How does a small protein grip a surface that is oily in one place and charged in the next? The target is a putative toxin-antitoxin system toxin component of the PIN family, from the Patescibacteria group. One helix offers tryptophans and other hydrophobic side chains, while acids, bases and amides lie nearby, so a binder must suit both chemistries at once.

The target sequence is: MLKAVLDTNVLINGVQDEASYSFRIIKAVIEGKITAVVNRQLQQENRLKTSELIKDQGYKEFLENYYYKTEFIKRYSHENVVEWDEEDNKLIAAALDGGAKFVVTEDRDLLFLGEHKGIRMVTPQEFWRYYQENEEGASSDWQDWMKNLIGK

The starting minibinder is: SAFLDFLLNTKDPELTRAMKVAAYRYMDLMEVARRRGDPRLARQLQALLQKLARTLARIEKEPDEARLIRRVKRAFNEFRREVDALERAAQ

Computed backbone of the complex, before any changes:
């Protein structure tokens, strides 16, 4: 099963559109198809910022389901990869501590970094496409699609 | 159908990937078209799908298995590229 750390901006941007890659990733976490890793510091930040920025009550409930489904990591490590950005270092540290191969973000500085210690920094679109190509759960829908395409 | 069964049970990983990726790129963009209320994009996607279906119907008649597999891979990869081009144009 894929493990990832989700940047706070992914959680916020999922409110815009249920077709968005951010929304689909969060829904896959709720459904147990993707493991989202958090530590105490990241969870506190996520809850604070989503509480401040999200007004839609239905989406707040959606995010509560997400928070319930996250894999909580009690260990806290310090990473100093981005010396001027403590928030980006928290994402990388959570990924290392939780054994996640991905940080999902829209932050250009993290995306430019690309990879650190086997952890890839990817956009929601890049992560979703990787998930679709590499997970069995995602592959069942394409077979149904093929049946409709050819079976006529 | 025998053709569908052959494709879904293939052991060729490149063929499986070509079909899987093409399907997901189509489904993702069609969902965008639906949620945005973009009927032009939906019609363009449907036209590409119909073109793919016609191409696969011709390929189904190919008697040489190795050539059939190569033609199917090419058809799905071309379809995927066309879907991706529609996505770029819609941004």
């Amino acid at each position: 099963m894929l493990k990832a750390v989700l940047d706070t901006n992914v959680l916020i941007n999922g409110v815009q559109d249920e077709a968005s890659y951010s929304f689909r990733i969060i829904k896959a976490v709720i459904e147990g198809k993707i493991t989202a890793v958090v530590n105490r510091q990241l969870q506190q930040e996520n809850r604070l910022k989503t509480s401040e920025l999200i007004k839609d009550q239905g989406y707040k409930e959606f995010l509560e389901n997400y928070y319930y489904k996250t894999e909580f990591i009690k260990r806290y490590s310090h990473e100093n990869v981005v010396e001027w950005d403590e928030e980006d270092n928290k994402l990388i540290a959570a990924a290392l501590d939780g054994g996640a191969k991905f940080v999902v973000t829209e932050d250009r500085d993290l995306l430019f970094l690309g990879e650190h210690k086997g952890i890839r920094m990817v956009t929601p679109q890049e992560f979703w496409r990787y998930y679709q190509e590499n997970e069995e759960g995602a592959s069942s829908d394409w077979q149904d699609w093929m049946k409709n395409l050819i079976g006529k | 159908s025998a053709f569908l069964d052959f494709l879904l049970n293939t052991k060729d990983p490149e063929l499986t990937r070509a079909m899987k990726v093409a399907a997901y790129r189509y489904m993702d963009l069609m969902e965008v078209a639906r949620r945005r209320g973009d009927p032009r994009l939906a019609r363009q996607l449907q036209a590409l799908l119909q073109k793919l279906a016609r191409t696969l119907a011709r390929i189904e008649k190919e008697p040489d298995e190795a050539r059939l597999i190569r033609r199917v891979k090419r058809a799905f990869n071309e379809f995927r590229r066309e879907v991706d081009a529609l996505e770029r144009a819609a941004q």

The binder has four helices and 91 residues, so higher residue numbers always belong to the target. It starts out covering the target's Trp142, Trp145, Met146, Leu149 and Ile150. Every structure here, and every rise, fall or tie in binding, is computed rather than measured. Each variant mutates the baseline, meaning the best binder so far.

What does L7I/E87L do to the starting design? Predicted binding is weaker. The binder's Glu87 forms a salt bridge with target Arg129, whereas leucine only brushes target Tyr21 and Gln125. Binder position 7 is marginal with either side chain, so the lost charge pair is the likelier cause.

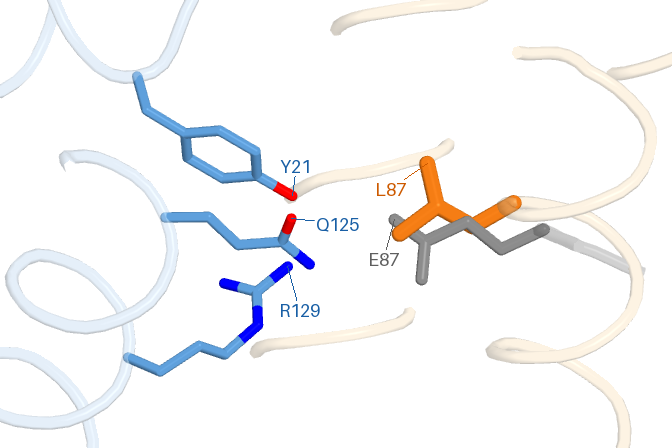
E87L near target Tyr21, Gln125 and Arg129, with the old side chain in gray, the new one in orange and target residues in blue. Here and below, any dashes link polar atoms that lie close in one sampled model; the discussion ignores those that don't recur across predictions.

How does V21N/A23L fare? Computed binding goes down, and the variant has no reliable placement on the target. In the baseline, binder Val21 rests against target Glu133, and binder Ala23 against Trp142 and Trp145. Leucine may be too bulky beside those rings, though the asparagine could contribute.

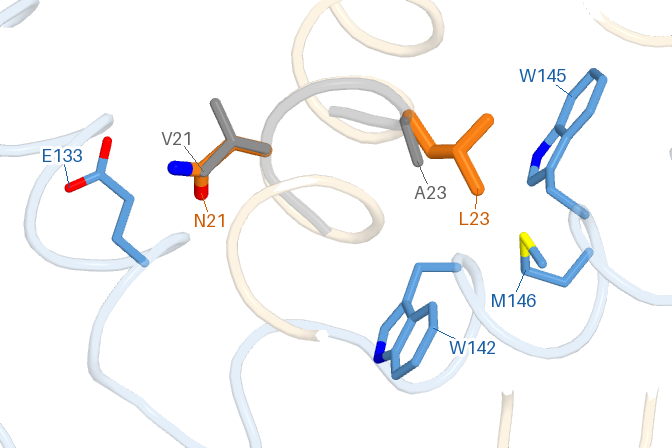
A23L and V21N with target Glu133, Trp142, Trp145 and Met146.

What follows from K20E/A23T? Predicted binding is greatly reduced, again without a trustworthy pose. The binder's Lys20 lies along target Glu133 and Trp142, so glutamate would bring like charges together. Threonine also adds a branch beside the tryptophans, and either change could be responsible.

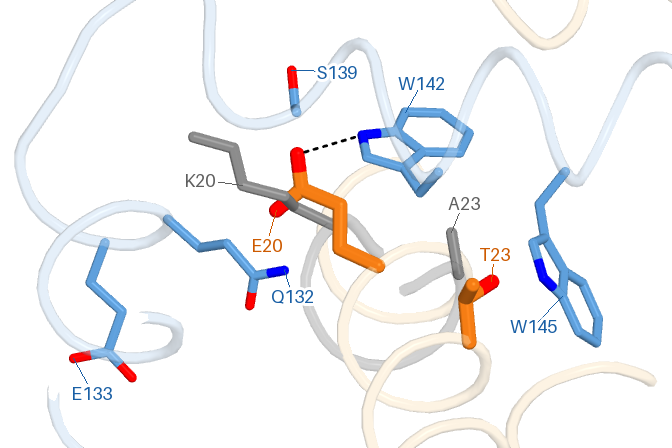
K20E and A23T with target Gln132, Glu133, Trp142 and Trp145.

Does R17K/L49Y make a difference? Predicted binding is essentially unchanged, and the baseline stays. The binder's Lys17 preserves the salt bridge to target Glu133. Its Tyr49 keeps leucine's contacts with Trp145 and Leu149 and adds hydrogen bonds to the backbone of Asn148 and Leu149. Binder Phe76 slips off Trp145, perhaps offsetting that gain.

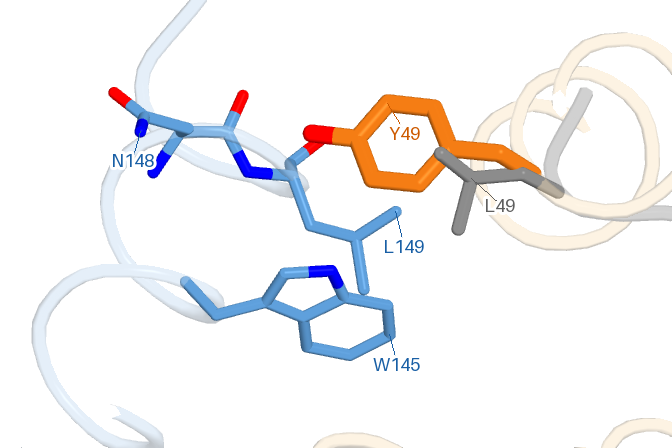
L49Y beside target Trp145, Asn148 and Leu149.

What about L4Y/A23K? This is a much poorer predicted binder, with no dependable pose. The binder's Leu4 normally nestles against target Met146, Lys147 and Ile150, where tyrosine may fit badly. However, every enlargement of binder Ala23 so far accompanies a lost pose, which suggests that space there is tight.

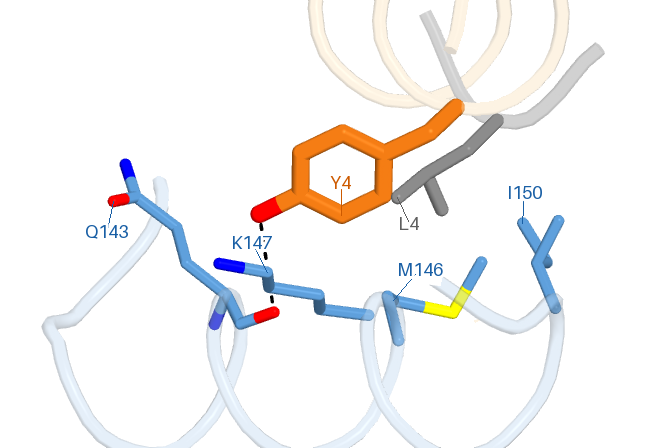
L4Y with target Gln143, Met146, Lys147 and Ile150.

Where does Y24F/R35A land? It scores above the starting design and becomes the baseline. The binder's Phe24 gives up tyrosine's hydrogen bond to the Ser139 backbone, but keeps touching Gln132, Ser139 and Trp142 and reaches Ala138. Binder Ala35 surrenders arginine's salt bridge to target Glu18. These exposed polar bonds may be worth little, though neither mutation can be credited alone.

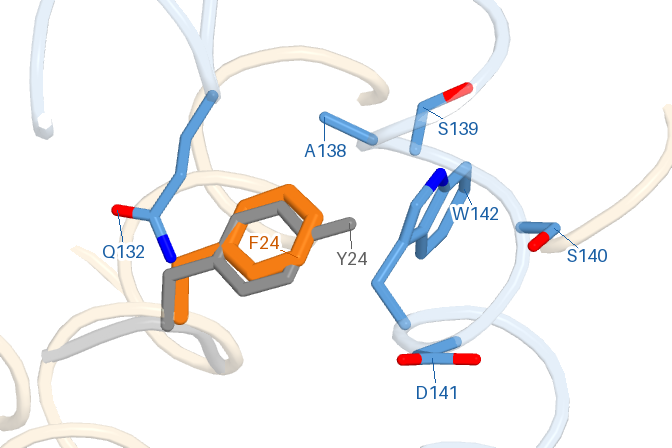
Y24F among target Gln132, Ala138, Ser139 and Trp142.

What happens with A23G/F24Y? Computed binding holds about level, so neither mutation is kept. The binder's Gly23 only grazes Trp145, and its Tyr24 touches Gln132 and Trp142 without regaining the hydrogen bond. Shrinking position 23 seems easier to accommodate than enlarging it, and the hydroxyl at 24 carries no obvious cost in this pairing.

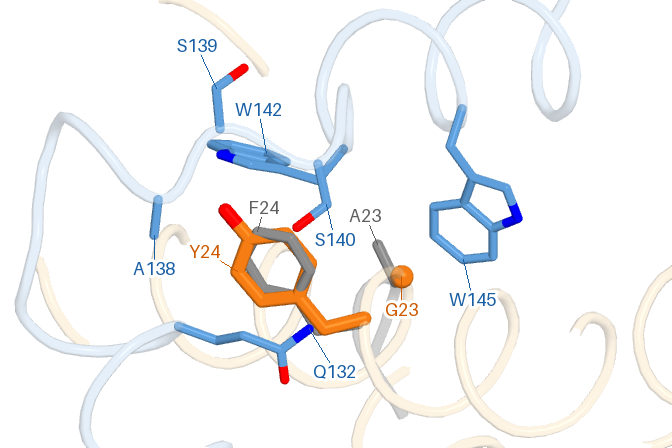
F24Y and A23G with target Gln132, Ser139, Trp142 and Trp145.

How does E31F/L49Q compare? It scores below the baseline. The binder's Glu31 sits against target Ala19, while phenylalanine makes only glancing contacts. Binder Gln49 stays by Trp145 and Leu149 and hydrogen bonds to the tryptophan, but binder Met27 leaves that ring. An amide may cover this oily patch less well than leucine.

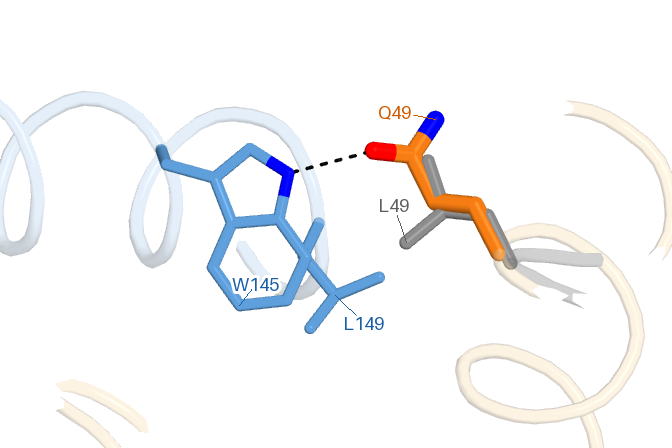
L49Q against target Trp145 and Leu149.

What comes of D28N/E31D? Predicted binding is improved, and both mutations carry forward. The binder's Asn28 replaces aspartate's salt bridge to target Arg24 with a hydrogen bond, retains the bond to Gln132 and gains contact with target Tyr21. The shorter binder Asp31 draws back from target Ala19. A neutral amide may suit this partly enclosed spot, since it costs less to strip of water.

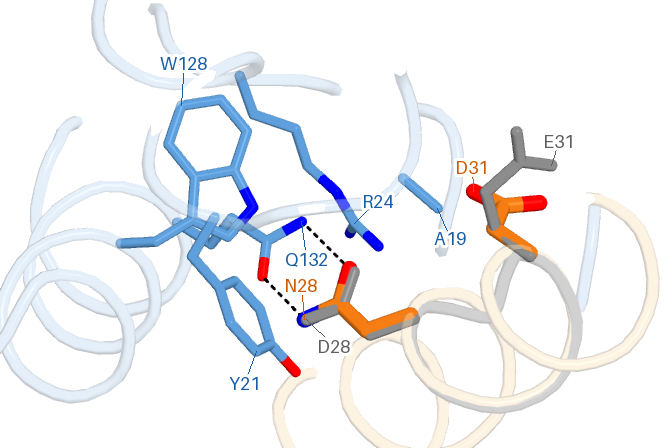
D28N and E31D with target Ala19, Tyr21, Arg24 and Gln132.

What is the effect of M19Q/Y26F? The variant scores about level with the baseline and is set aside. Binder Gln19 touches Trp142 and Met146 as methionine does, and binder Phe26 still meets Trp145. Apparently a flexible, unbranched chain serves at 19, and the ring at 26 needs no hydroxyl.

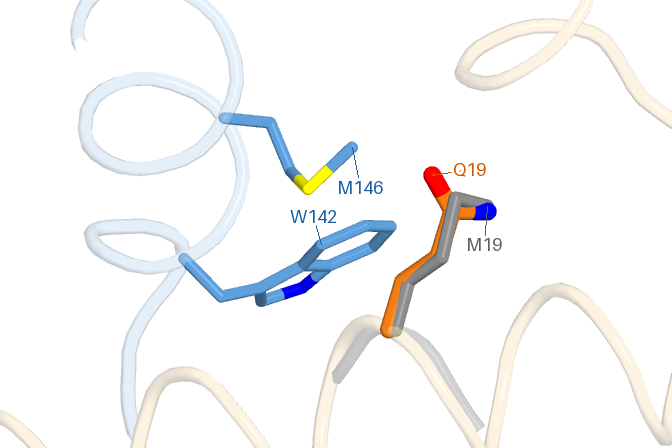
M19Q next to target Trp142 and Met146.

And D5N/F24Y/A35R? Computed binding drops. The binder's Tyr24 hydrogen bonds to Ser139, and its Arg35 pairs with target Asp17 but also approaches the positive target Arg24. Binder Asn28 loses contact with target Tyr21, while binder position 5 stays off the interface. Since F24Y is tolerated alongside A23G, repulsion at 35 is a plausible culprit.

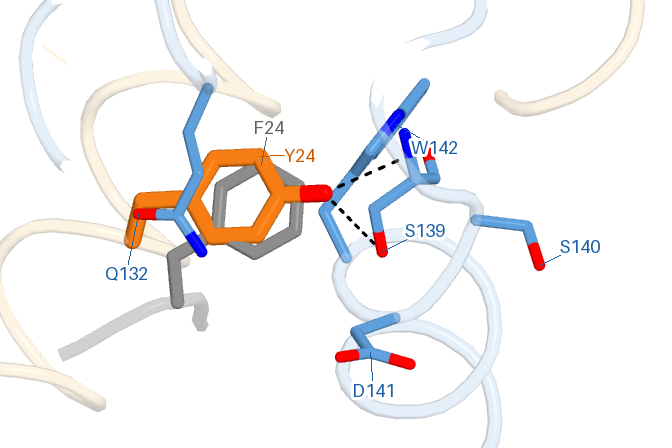
F24Y with target Gln132, Ser139 and Trp142.

How does the interface respond to R36I/F76H? Predicted binding is reduced. Isoleucine cannot maintain binder Arg36's salt bridge to target Asp17. The binder's Phe76 spans Trp145, Met146 and Leu149, but the smaller, more polar histidine reaches only Met146. Both losses could matter.

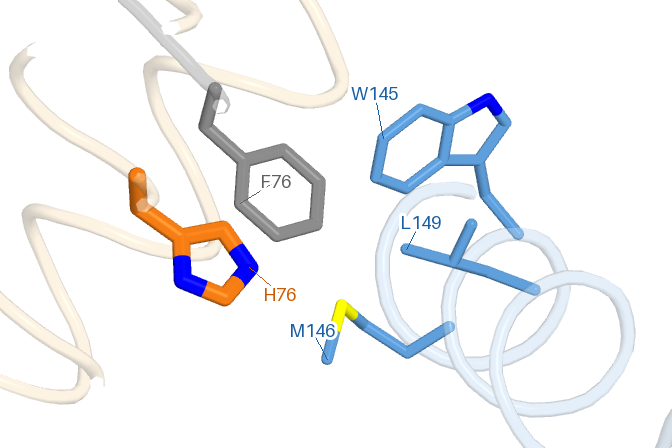
F76H facing target Trp145, Met146 and Leu149.

What does K20R/V21A/Y26F bring? Predicted binding is much weaker. The binder's Arg20 stays on Trp142 but trades lysine's contact with Glu133 for hydrogen bonds to the backbone of Gln132 and Glu135. Binder Arg17 loses its bonds to Glu133, although binder Ala21 still touches that residue. With Y26F tolerated earlier, suspicion falls on positions 20 and 21.

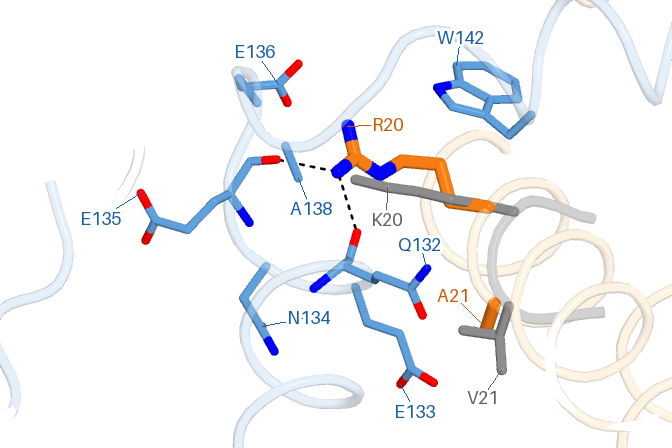
K20R and V21A with target Gln132, Glu133, Glu135 and Trp142.

How does V21Q/E87Y turn out? It scores far below the baseline. The binder's Glu87 hydrogen bonds to target Tyr21 and Gln125 and pairs with Arg129, whereas tyrosine holds only Gln125. Binder Gln21 still touches Glu133. As with E87L, removing the acid is the more evident loss.

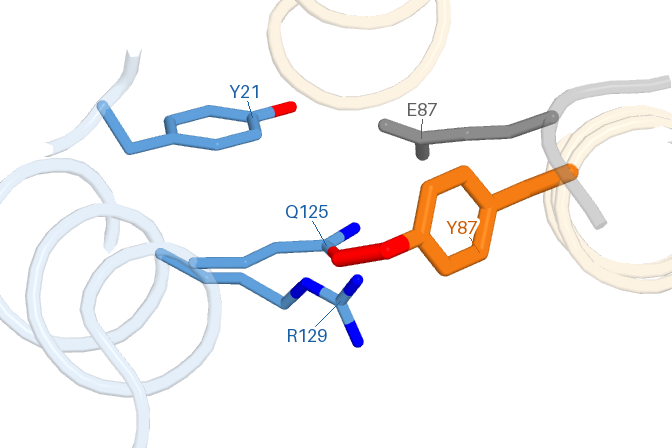
E87Y near target Tyr21, Gln125 and Arg129.

What do V21A/L29V/A53V do together? Predicted binding is stronger, making this the new baseline. The binder's Val53 settles against Leu149, which alanine hardly reaches, plausibly extending the hydrophobic seal. Binder Ala21 keeps its Glu133 contact, and Val29 stays off the target. Binder Arg17 again lets go of Glu133, so that loss and V21A look less likely than K20R to explain the earlier drop.

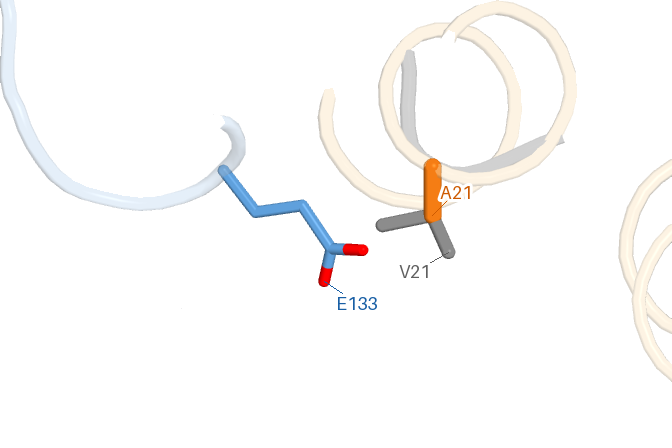
V21A beside target Glu133.

Where does A22P/L52M/V53I stand? It is a poorer predicted binder. The binder's Met52 and Ile53 both maintain contact with Leu149, but its Pro22 loses alanine's light touch on Trp145, and its Phe76 also leaves that ring. Proline lacks the backbone hydrogen a helix needs, so distortion of the second helix is a reasonable guess.

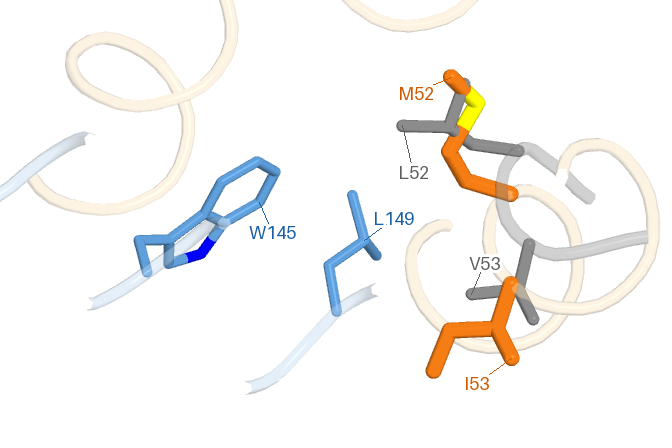
L52M and V53I with target Trp145 and Leu149.

What becomes of L56P/E87K? Computed binding falls sharply, and no convincing pose emerges. Proline removes binder Leu56, which touches Ile150, and may kink the third helix. Lysine at binder position 87 would put a positive charge opposite Arg129, where glutamate supplies a negative one. Either could be enough.

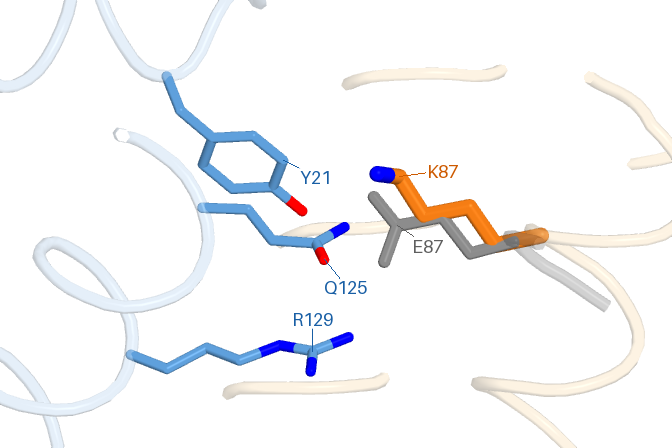
E87K, laid onto the baseline's pose, with target Tyr21, Gln125 and Arg129.

What is the result of M19L/R36K/L49I? Predicted binding is far weaker. The binder's Lys36 fails to keep arginine's salt bridge with target Asp17. Its Leu19 still touches Trp142 and Met146, and its Ile49 still touches Trp145 and Leu149. Altered branching might spoil the fit, but the contacts do not explain so large a drop.

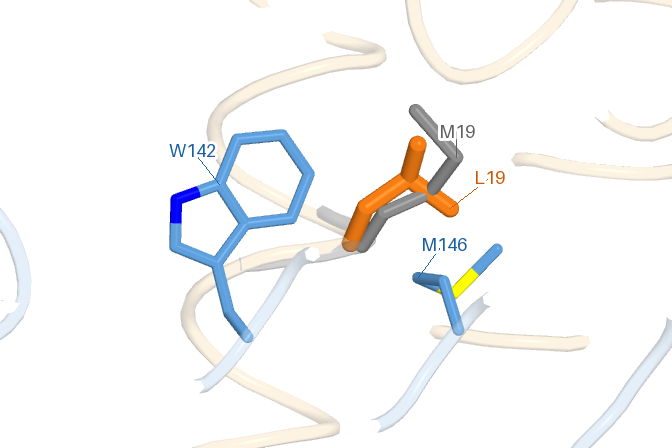
M19L against target Trp142 and Met146.

Which design is best overall? It carries V21A/Y24F/D28N/L29V/E31D/R35A/A53V, and is a much better predicted binder than the starting design, with a confidently modelled interface.

Its sequence is: SAFLDFLLNTKDPELTRAMKAAAFRYMNVMDVARARGDPRLARQLQALLQKLVRTLARIEKEPDEARLIRRVKRAFNEFRREVDALERAAQ

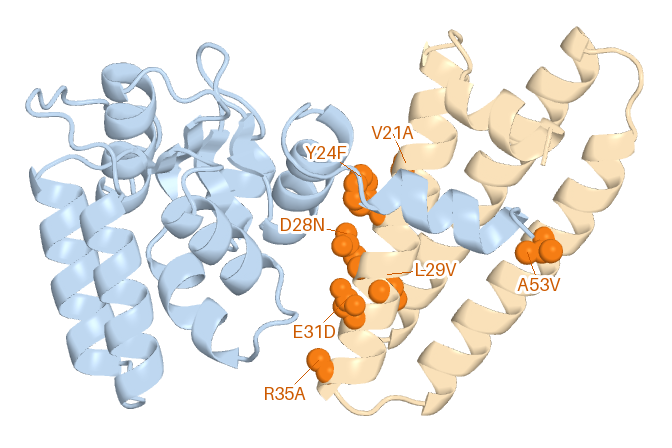
The whole final complex, with the target in pale blue, the binder in pale orange and side chains that differ from the start as orange spheres.

What, then, does this target want from a binder? The predictions favor close hydrophobic cover of its tryptophan-bearing helix. Binder Phe3, Leu4, Leu8 and Leu56 gather around Met146 and Ile150, while Met19, Phe24, Tyr26 and Met27 flank Trp142 and Trp145. Binder Leu49, Leu52, Val53, Phe76 and Phe79 complete the cover over Trp145 and Leu149. Binder position 23 appears to need a very small side chain, and 76 a large nonpolar ring.

Around that core, the predictions favor binder Glu87 opposite target Arg129, binder Arg36 opposite target Asp17, and lysine at binder position 20. The favored designs also have a neutral amide at 28, between target Arg24 and Gln132, and alanine at 35. They argue against bulk at 23, loss of the acid at 87, proline within the helices and added positive charge near target Arg24. Extra hydrogen bonds alone do not reliably improve predicted binding. Because every variant combines mutations, these preferences for individual positions remain inferences.